A phenylalanine on a loop of Immunity protein 22 sits in the middle of the site studied here. On one side of it lies a largely hydrophobic patch, and acidic residues ring the edges. The binder is a nanobody that lays its CDR3 loop across this surface.

Target sequence: MSGTEHLQKHQIHVWVGTYTGDDDTWSHYFDQDEYGADCGFCTDTGMEWFDYDFFAEYNAGEVLKVEDVLLEVPFSEQFEDELFAACLQYGVKRATHCVSLMDFDGSAKPGQAYNQLVYVGAFKAMA

Starting nanobody: EVQLVESGGGLVQAGDSLRLSCTASGRTSSSYITAWFRQAPGKEREFVSVIDRNRGKTDYADSVRGRFSISADSAKNTVYLQMNSLKPEDTAVYYCAVTQFSFFFFRDQPGVYKHWGQGTQVTVSS

Backbone model:
């Protein structure tokens, strides 16, 4: 693709929270190469497969105010206020980690924790 | 927080080569995807090249493919852009940008990258 193409509508799904495990346990939860559909994320959300090219993760390396973690969500400049409001609605004020998946076709309940991260919803972005 | 410093820009003649460097400091161990963008006066920022060190992937804009090469030296926290066969249309400010694991499908869009350098000027005269 040579440069920017015509932008399209997408939904970016966000999980955010304070993760207390180590890096190996974190990686294990998302590892489709070894576990396929039996990886933790797939099991918990009902995904048979998700494309890592549409998956993003951020580890702050320390506990930060949630708004500082949310800045790292791809395309977040398009939905900052909505994302922050959702975090407050579900009681997430501080975090260490966030995960995003574009156009997620699985099942997740807003406010519920997955791998210690709270699913806070889907947010429209043009990409 | 990560900080990025670009270097290696300058004034050269068409056909010359330059090598740009992007050196990271701060929380560099969490920066896995590094891209180069460029911006000519009055134009939008344009994707040039990307390297994903964790997944072993690289990509290039069509306008530079075959002429530019991206590489990394993890020991120095530095990503290089080797620019060969430079043309006047390559004239721009070149920026490096980094992110952790992100939407690689959208690697050519600035919104994927959350940390940016200050830029280095490349001017190619005919």
């Amino acid at each position: 693709m040579s440069g920017t193409e015509h932008l399209q509508k997408h939904q970016i799904h966000v999980w955010v929270g304070t993760y207390t495990g180590d890096d190996d346990t974190w990686s294990h939860y998302f590892d489709q190469d070894e576990y396929g559909a039996d990886c933790g994320f797939c099991t918990d959300t009902g995904m048979e497969w998700f494309d890592y090219d549409f998956f993003a993760e951020y580890n702050a390396g320390e506990v930060l105010k949630v708004e500082d973690v949310l800045l790292e969500v791809p395309f977040s400049e398009q939905f900052e206020d909505e994302l922050f409001a959702a975090c407050l609605q579900y009681g997430v004020k501080r975090a260490t980690h966030c995960v995003s998946l574009m156009d997620f076709d699985g099942s997740a309940k807003p406010g519920q924790a997955y791998n210690q991260l709270v699913y806070v919803g889907a947010f429209k972005a043009m990409a | 927080e990560v900080q990025l410093v670009e270097s290696g820009g300058g004034l050269v003649q068409a056909g010359d080569s330059l090598r740009l460097s992007c050196t990271a400091s701060g929380r560099t161990s969490s920066s896995y995807i590094t891209a180069w963008f460029r911006q000519a006066p009055g134009k939008e920022r344009e994707f040039v090249s990307v390297i994903d060190r964790n997944r072993g992937k690289t990509d290039y804009a069509d306008s530079v493919r075959g002429r530019f090469s991206i590489s990394a030296d993890s020991a120095k926290n530095t990503v290089y852009l080797q620019m060969n066969s430079l043309k006047p249309e390559d004239t721009a400010v070149y920026y490096c940008a980094v992110t952790q694991f992100s939407f690689f499908f959208f690697r050519d869009q600035p919104g994927v990258y959350k940390h940016w350098g200050q830029g280095t000027q490349v001017t190619v005269s005919s």

Any effect on binding described here, like every structure, is predicted by computation and has not been measured. Residues are numbered sequentially along each chain, without an antibody numbering scheme.

That central phenylalanine is the target's F75. At the start, binder F103 and F106 rest against it and reach into the neighbouring patch, while binder F104 and F105 form backbone hydrogen bonds with target D53. Binder K57 makes a salt bridge to D53, and K114 makes one to target E77. Each round tests substitutions on the incumbent, the best design so far.

## Round 1: F101Y, F103W, F104N

Together, F101Y, F103W and F104N are predicted to diminish binding sharply. Binder F103 starts out nestled among target I12, F54, F55, A56, P74, F75, S100 and M102, whereas W103 only grazes Y52 and D53. Y101 moves onto part of the vacated surface and loses its backbone bond to target E57, and N104 loses the one to D53. Tryptophan may be too large for the pocket, though the substitutions cannot be judged separately.

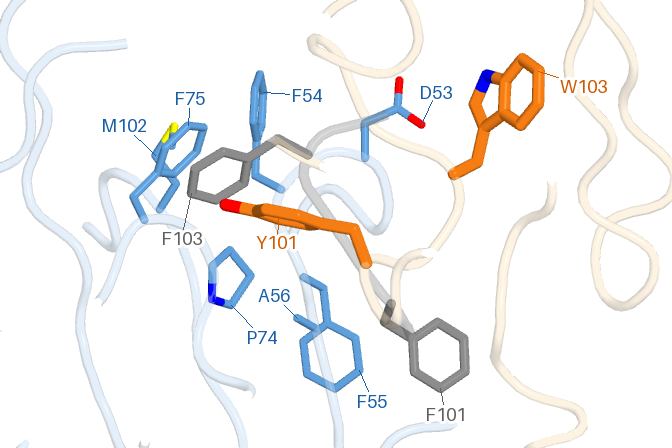
F103W and F101Y near target F54, P74 and F75, with the old binder laid onto the new pose, old side chains in gray, new ones in orange and target residues in blue. Each close-up shows one of several predicted models, with close polar atoms joined by dashes; the text counts only contacts that most of the models share.

## Round 2: Q100M, F106L, V112W

With Q100M, F106L and V112W, predicted affinity is much lower. Binder F106 spans target H10, F54, F75, M102 and A127, but leucine reaches only F75. M100 stays on target Y58 without glutamine's hydrogen bond to the N59 backbone, and W112 moves from F75 to P74. The pose shifts and binder K114 loses its salt bridge, so the damage may extend beyond the edited positions.

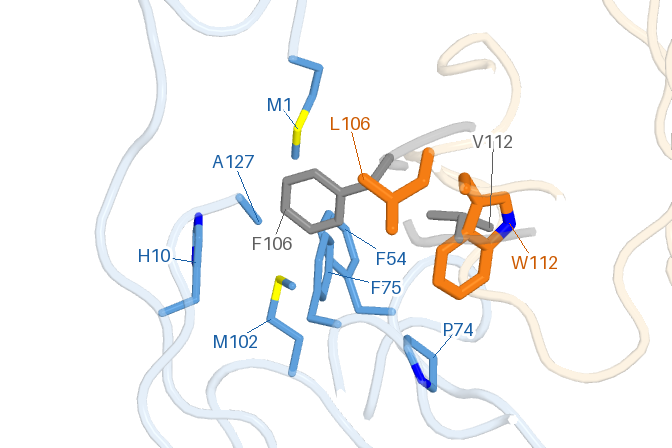
F106L and V112W with target H10, F54, P74, F75 and M102.

## Round 3: F103V, F105L, K114W

Combining F103V, F105L and K114W makes the modelled interface deteriorate severely. No reliable pose emerges, so the new contacts are unknown. The substitutions remove the ring in the pocket, the ring against target D53 and F54, and a lysine that bonds to target V73, S76 and E77. Any of these losses could matter.

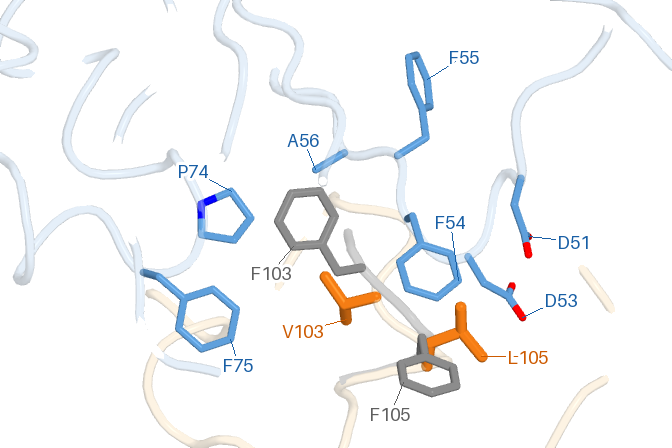
F103V and F105L near target D53, F54 and F75, with the variant laid onto the earlier design's pose.

## Round 4: Q100E, F104K, F105V

Predicted affinity is lower with Q100E, F104K and F105V. K104 adds a salt bridge to target D53, but binder K57 loses its own, so the charge pairing merely changes hands. V105 retains the backbone bond and still touches D53 and F54. E100 loses the hydrogen bond to target N59 and brings a negative charge to an acidic surface, which may also count against it.

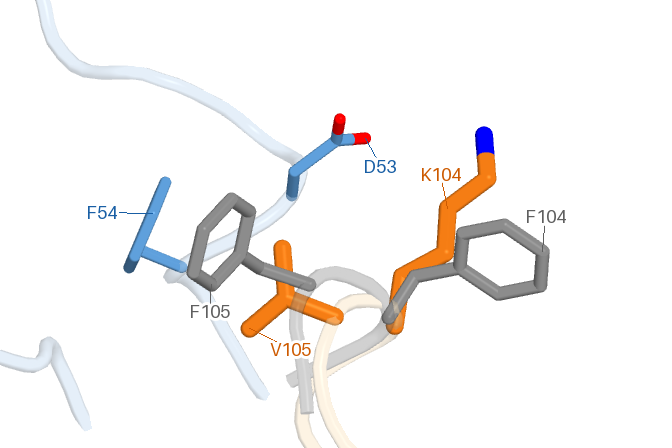
F105V and F104K beside target D53 and F54.

## Round 5: F101L, Q109E, G111R

The set F101L, Q109E and G111R is predicted to diminish binding greatly. Binder L101 touches target E57, Y58, V73 and P74 but drops the backbone bond to E57. E109 lets go of target F75 and A127, and R111 trades glycine's backbone bond to F75 for glancing contacts. Binder F106 also slips off target H10 and F54, suggesting that the disturbance reaches the hydrophobic core.

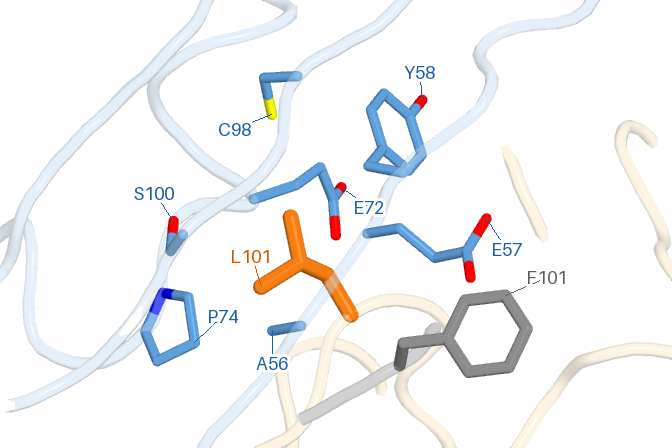
F101L near target E57, Y58 and P74, with the old binder laid onto the new pose.

## Round 6: F101V

The modelled interface deteriorates with F101V alone. Valine lies against target A56, E57 and Y58 without the backbone bond to E57. Binder R27 and Q100 lose hydrogen bonds too, and F103 loses touch with target I12. A side chain that branches so close to the backbone may seat the loop differently.

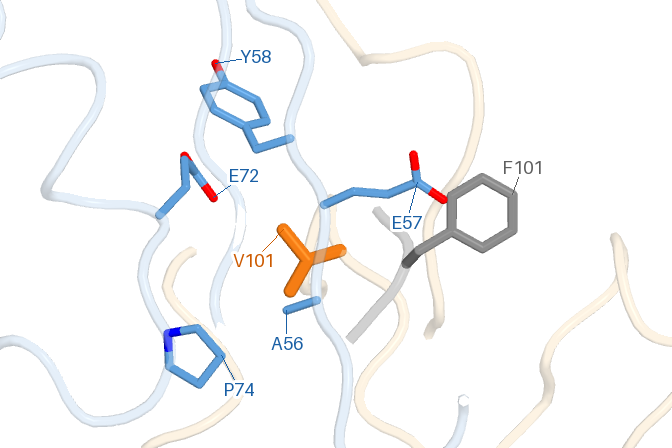
F101V beside target A56, E57 and Y58.

## Round 7: F106L

On its own, F106L gives a much lower predicted affinity. As in round 2, leucine keeps target F75 but gives up H10, F54, M102 and A127. Backbone-directed hydrogen bonds from binder R27, Q100 and F101 also disappear. Greasiness alone is apparently not enough here: the broad, flat ring seems necessary to bridge the patch.

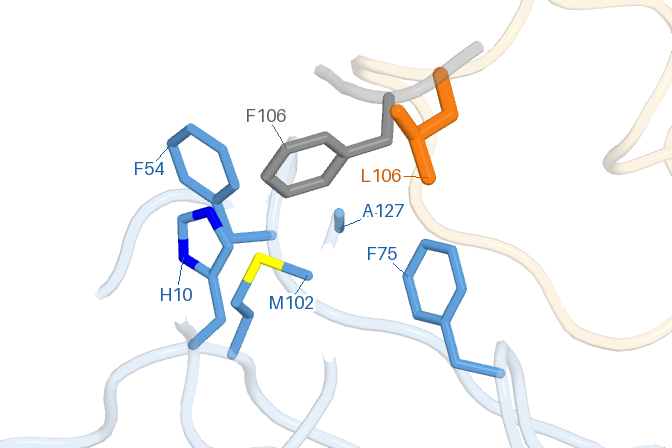
F106L among target H10, F54, F75, M102 and A127.

## Round 8: T99A

T99A is predicted to boost binding, and this variant becomes the incumbent. Neither threonine nor alanine makes lasting contact with the target, so the effect is presumably indirect, perhaps through how the base of CDR3 sits. Binder R27 gains target L64, S29 gains Y58, and R55 bonds to the F55 backbone.

The hydrogen bonds from binder R27, Q100 and F101 vanish here as well. Their loss is therefore unlikely to be the whole explanation for rounds 6 and 7.

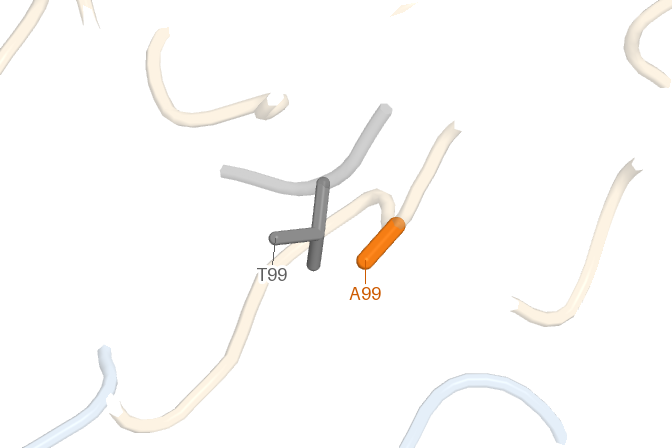
T99A, with no target residue close enough to be drawn.

## Round 9: F101A

F101A leaves predicted affinity about level, and it is not kept. In the incumbent, binder F101 spreads over target A56, E57, Y58, E72, V73, P74 and C98, while alanine touches only Y58. So much contact given up at no clear cost suggests that this ring contributes little overall.

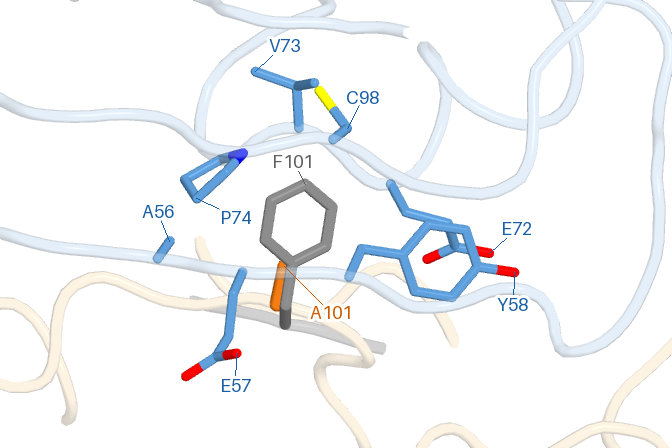
F101A near target A56, E57, Y58, E72 and P74.

## Round 10: F101A, F104W, V112L

The modelled interface improves with F101A, F104W and V112L, and all three join T99A in the incumbent. A101 now touches only target P74. W104 keeps the backbone bond and packing at target D53, and L112 lies on F75 as valine did. Since F101A alone was neutral, the larger side chains may cover their partners better, but the contacts do not show which substitution helps.

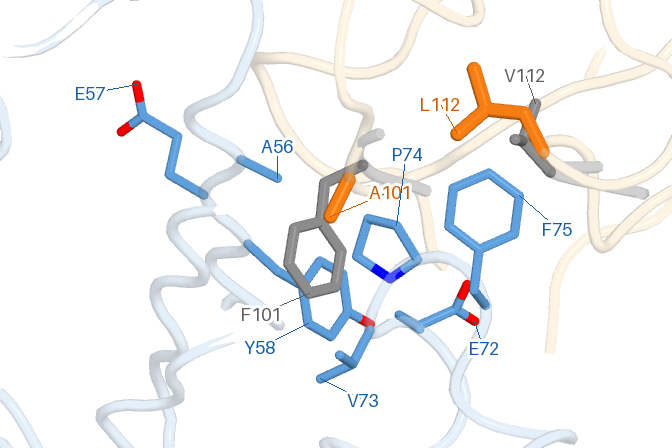
F101A and V112L near target Y58, P74 and F75.

## Round 11: Q109Y

With Q109Y the modelled interface is essentially unchanged, so the incumbent stays. Binder Q109 has no stable partner by now. Tyrosine finds target M1, at the very start of the chain, but binder L112 comes off F75. The gain and the loss may simply cancel.

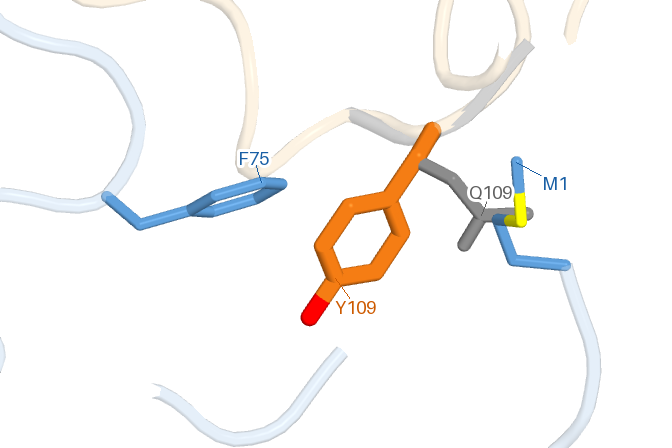
Q109Y with target M1 and F75.

## Round 12: R27Y, Q100H, F103H

Predicted affinity falls steeply with R27Y, Q100H and F103H. H103 hydrogen-bonds to the target F54 backbone but loses its packing on I12, F55, A56 and F75. Y27 exchanges a salt bridge with target E62 for a bond to the N59 backbone, while H100 keeps glutamine's partners, Y58 and E72. A smaller, polar ring plausibly suits the greasy pocket poorly, although the lost salt bridge may share the blame.

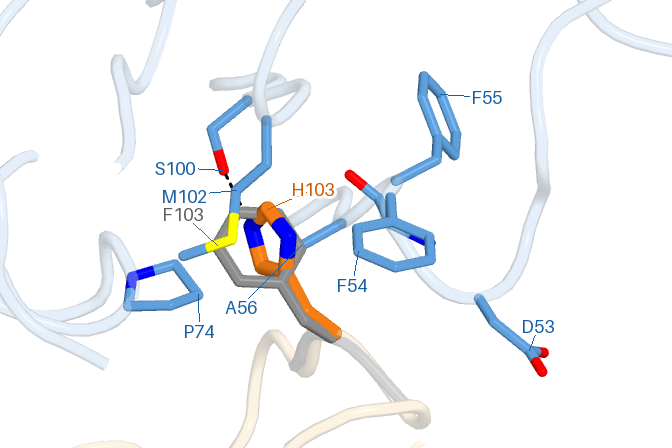
F103H among target F54, F55, A56, P74 and M102.

## Round 13: A101M, W104F, L112A

A101M, W104F and L112A together leave predicted affinity roughly where it was, and none is carried forward. M101 stretches widely over the target, from A56 and Y58 to E72 and C98. F104 holds target D53 as tryptophan did, and A112 loses F75. Methionine may offset losses at the other positions, or all three effects may be small.

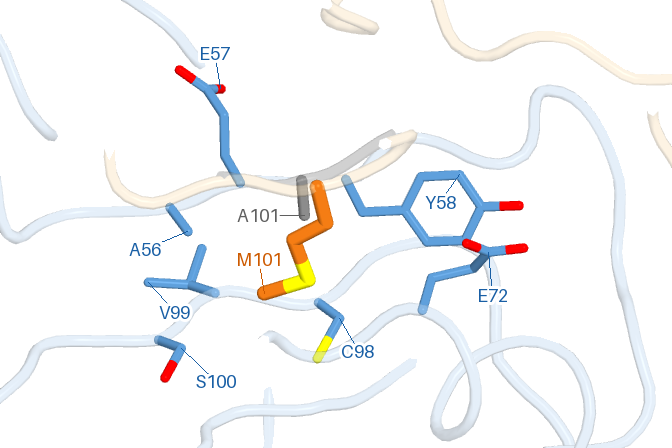
A101M among target A56, E57, Y58, E72 and C98.

## Round 14: Q100K, W104H, G111I

The combination of Q100K, W104H and G111I is predicted to diminish binding. K100 gains a salt bridge to target E72, H104 preserves the D53 contacts, and I111 settles on F75, which glycine only brushed. Meanwhile, binder S29 leaves target Y58 and S31 loses its bond to the E57 backbone. Those CDR1 losses may outweigh the gains, especially as exposed salt bridges must compete with water.

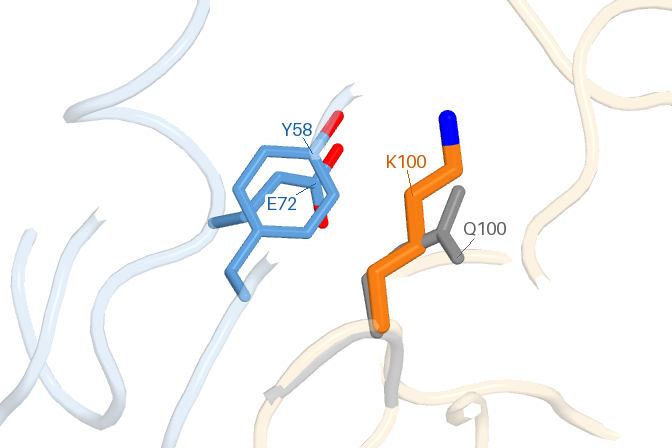
Q100K beside target Y58 and E72.

## Round 15: A101G

Predicted affinity is lower with A101G. Alanine's methyl group rests on target P74, whereas glycine only skims A56 and E57. Glycine also frees the backbone, so the cost may come from a floppier loop as much as from the missing contact.

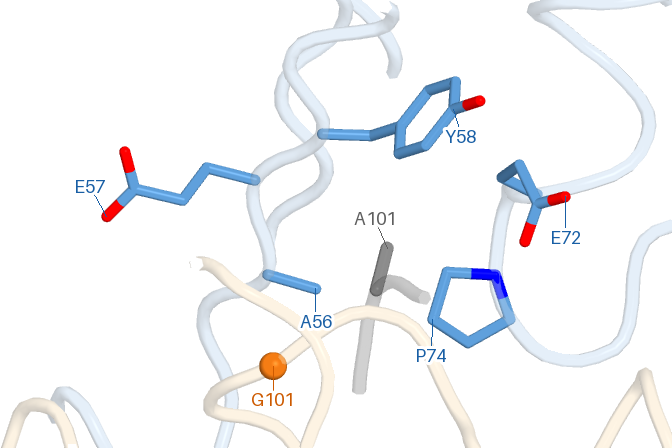
A101G near target A56, E57 and P74.

## Round 16: S102L

S102L makes no clear difference to the modelled interface and is not adopted. Like serine, leucine makes only faint contact with target F55, A56 and P74, and binder S31 loses its bond to E57. The added hydrophobic bulk apparently finds nothing to fill.

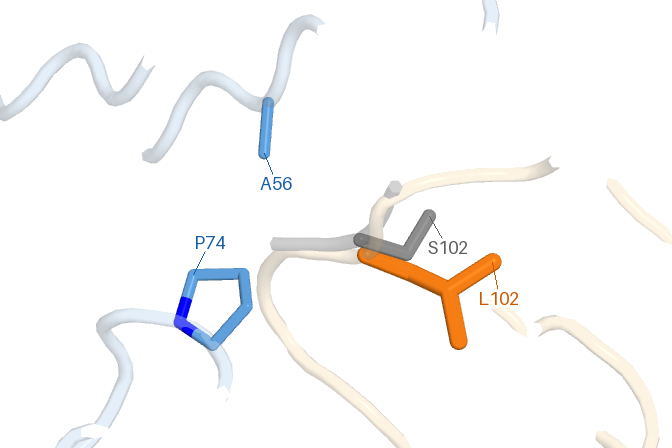
S102L near target A56 and P74.

## What the target wants

The best design overall comes from round 10 and carries T99A, F101A, F104W and V112L. Its modelled pose is confident, and its predicted affinity is far higher than that of the starting nanobody.

Final nanobody: EVQLVESGGGLVQAGDSLRLSCTASGRTSSSYITAWFRQAPGKEREFVSVIDRNRGKTDYADSVRGRFSISADSAKNTVYLQMNSLKPEDTAVYYCAVAQASFWFFRDQPGLYKHWGQGTQVTVSS

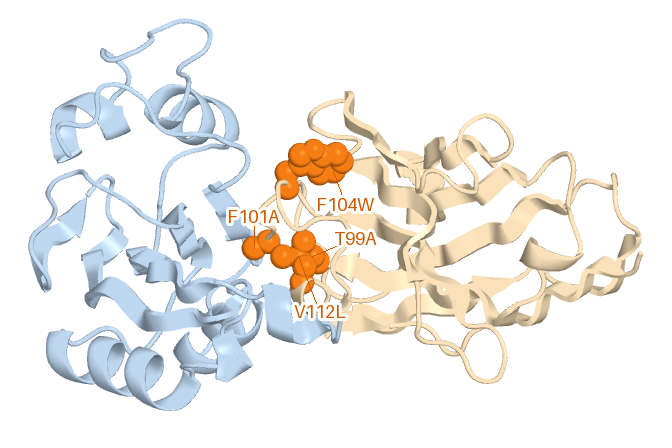
The whole final complex, with the target in pale blue, the binder in pale orange and side chains that differ from the start as orange spheres.

The predictions favor phenylalanine at binder positions 103 and 106, filling the hydrophobic patch beside target F54, F75 and M102. The evidence is direct for 106. Every replacement at 103 fared badly, but always alongside other substitutions.

Around this core, the favored design pairs the backbone of binder 104 and 105 with target D53, with aromatic side chains at both positions, and sets leucine 112 on F75. Binder R27, K57 and K114 meet the acidic rim at target E62, D53 and E77, though none was tested alone. At the base of CDR3, alanine is preferred to threonine at 99 and is sufficient at 101.

The predictions argue against leucine at 106, against glycine at 101 and, at least in the starting loop, against valine there. Extra bulk at 102 or 109 brings no clear gain, and neither do the variants with added lysines. Above all, they favor leaving the two central phenylalanines seated and tuning the loop around them.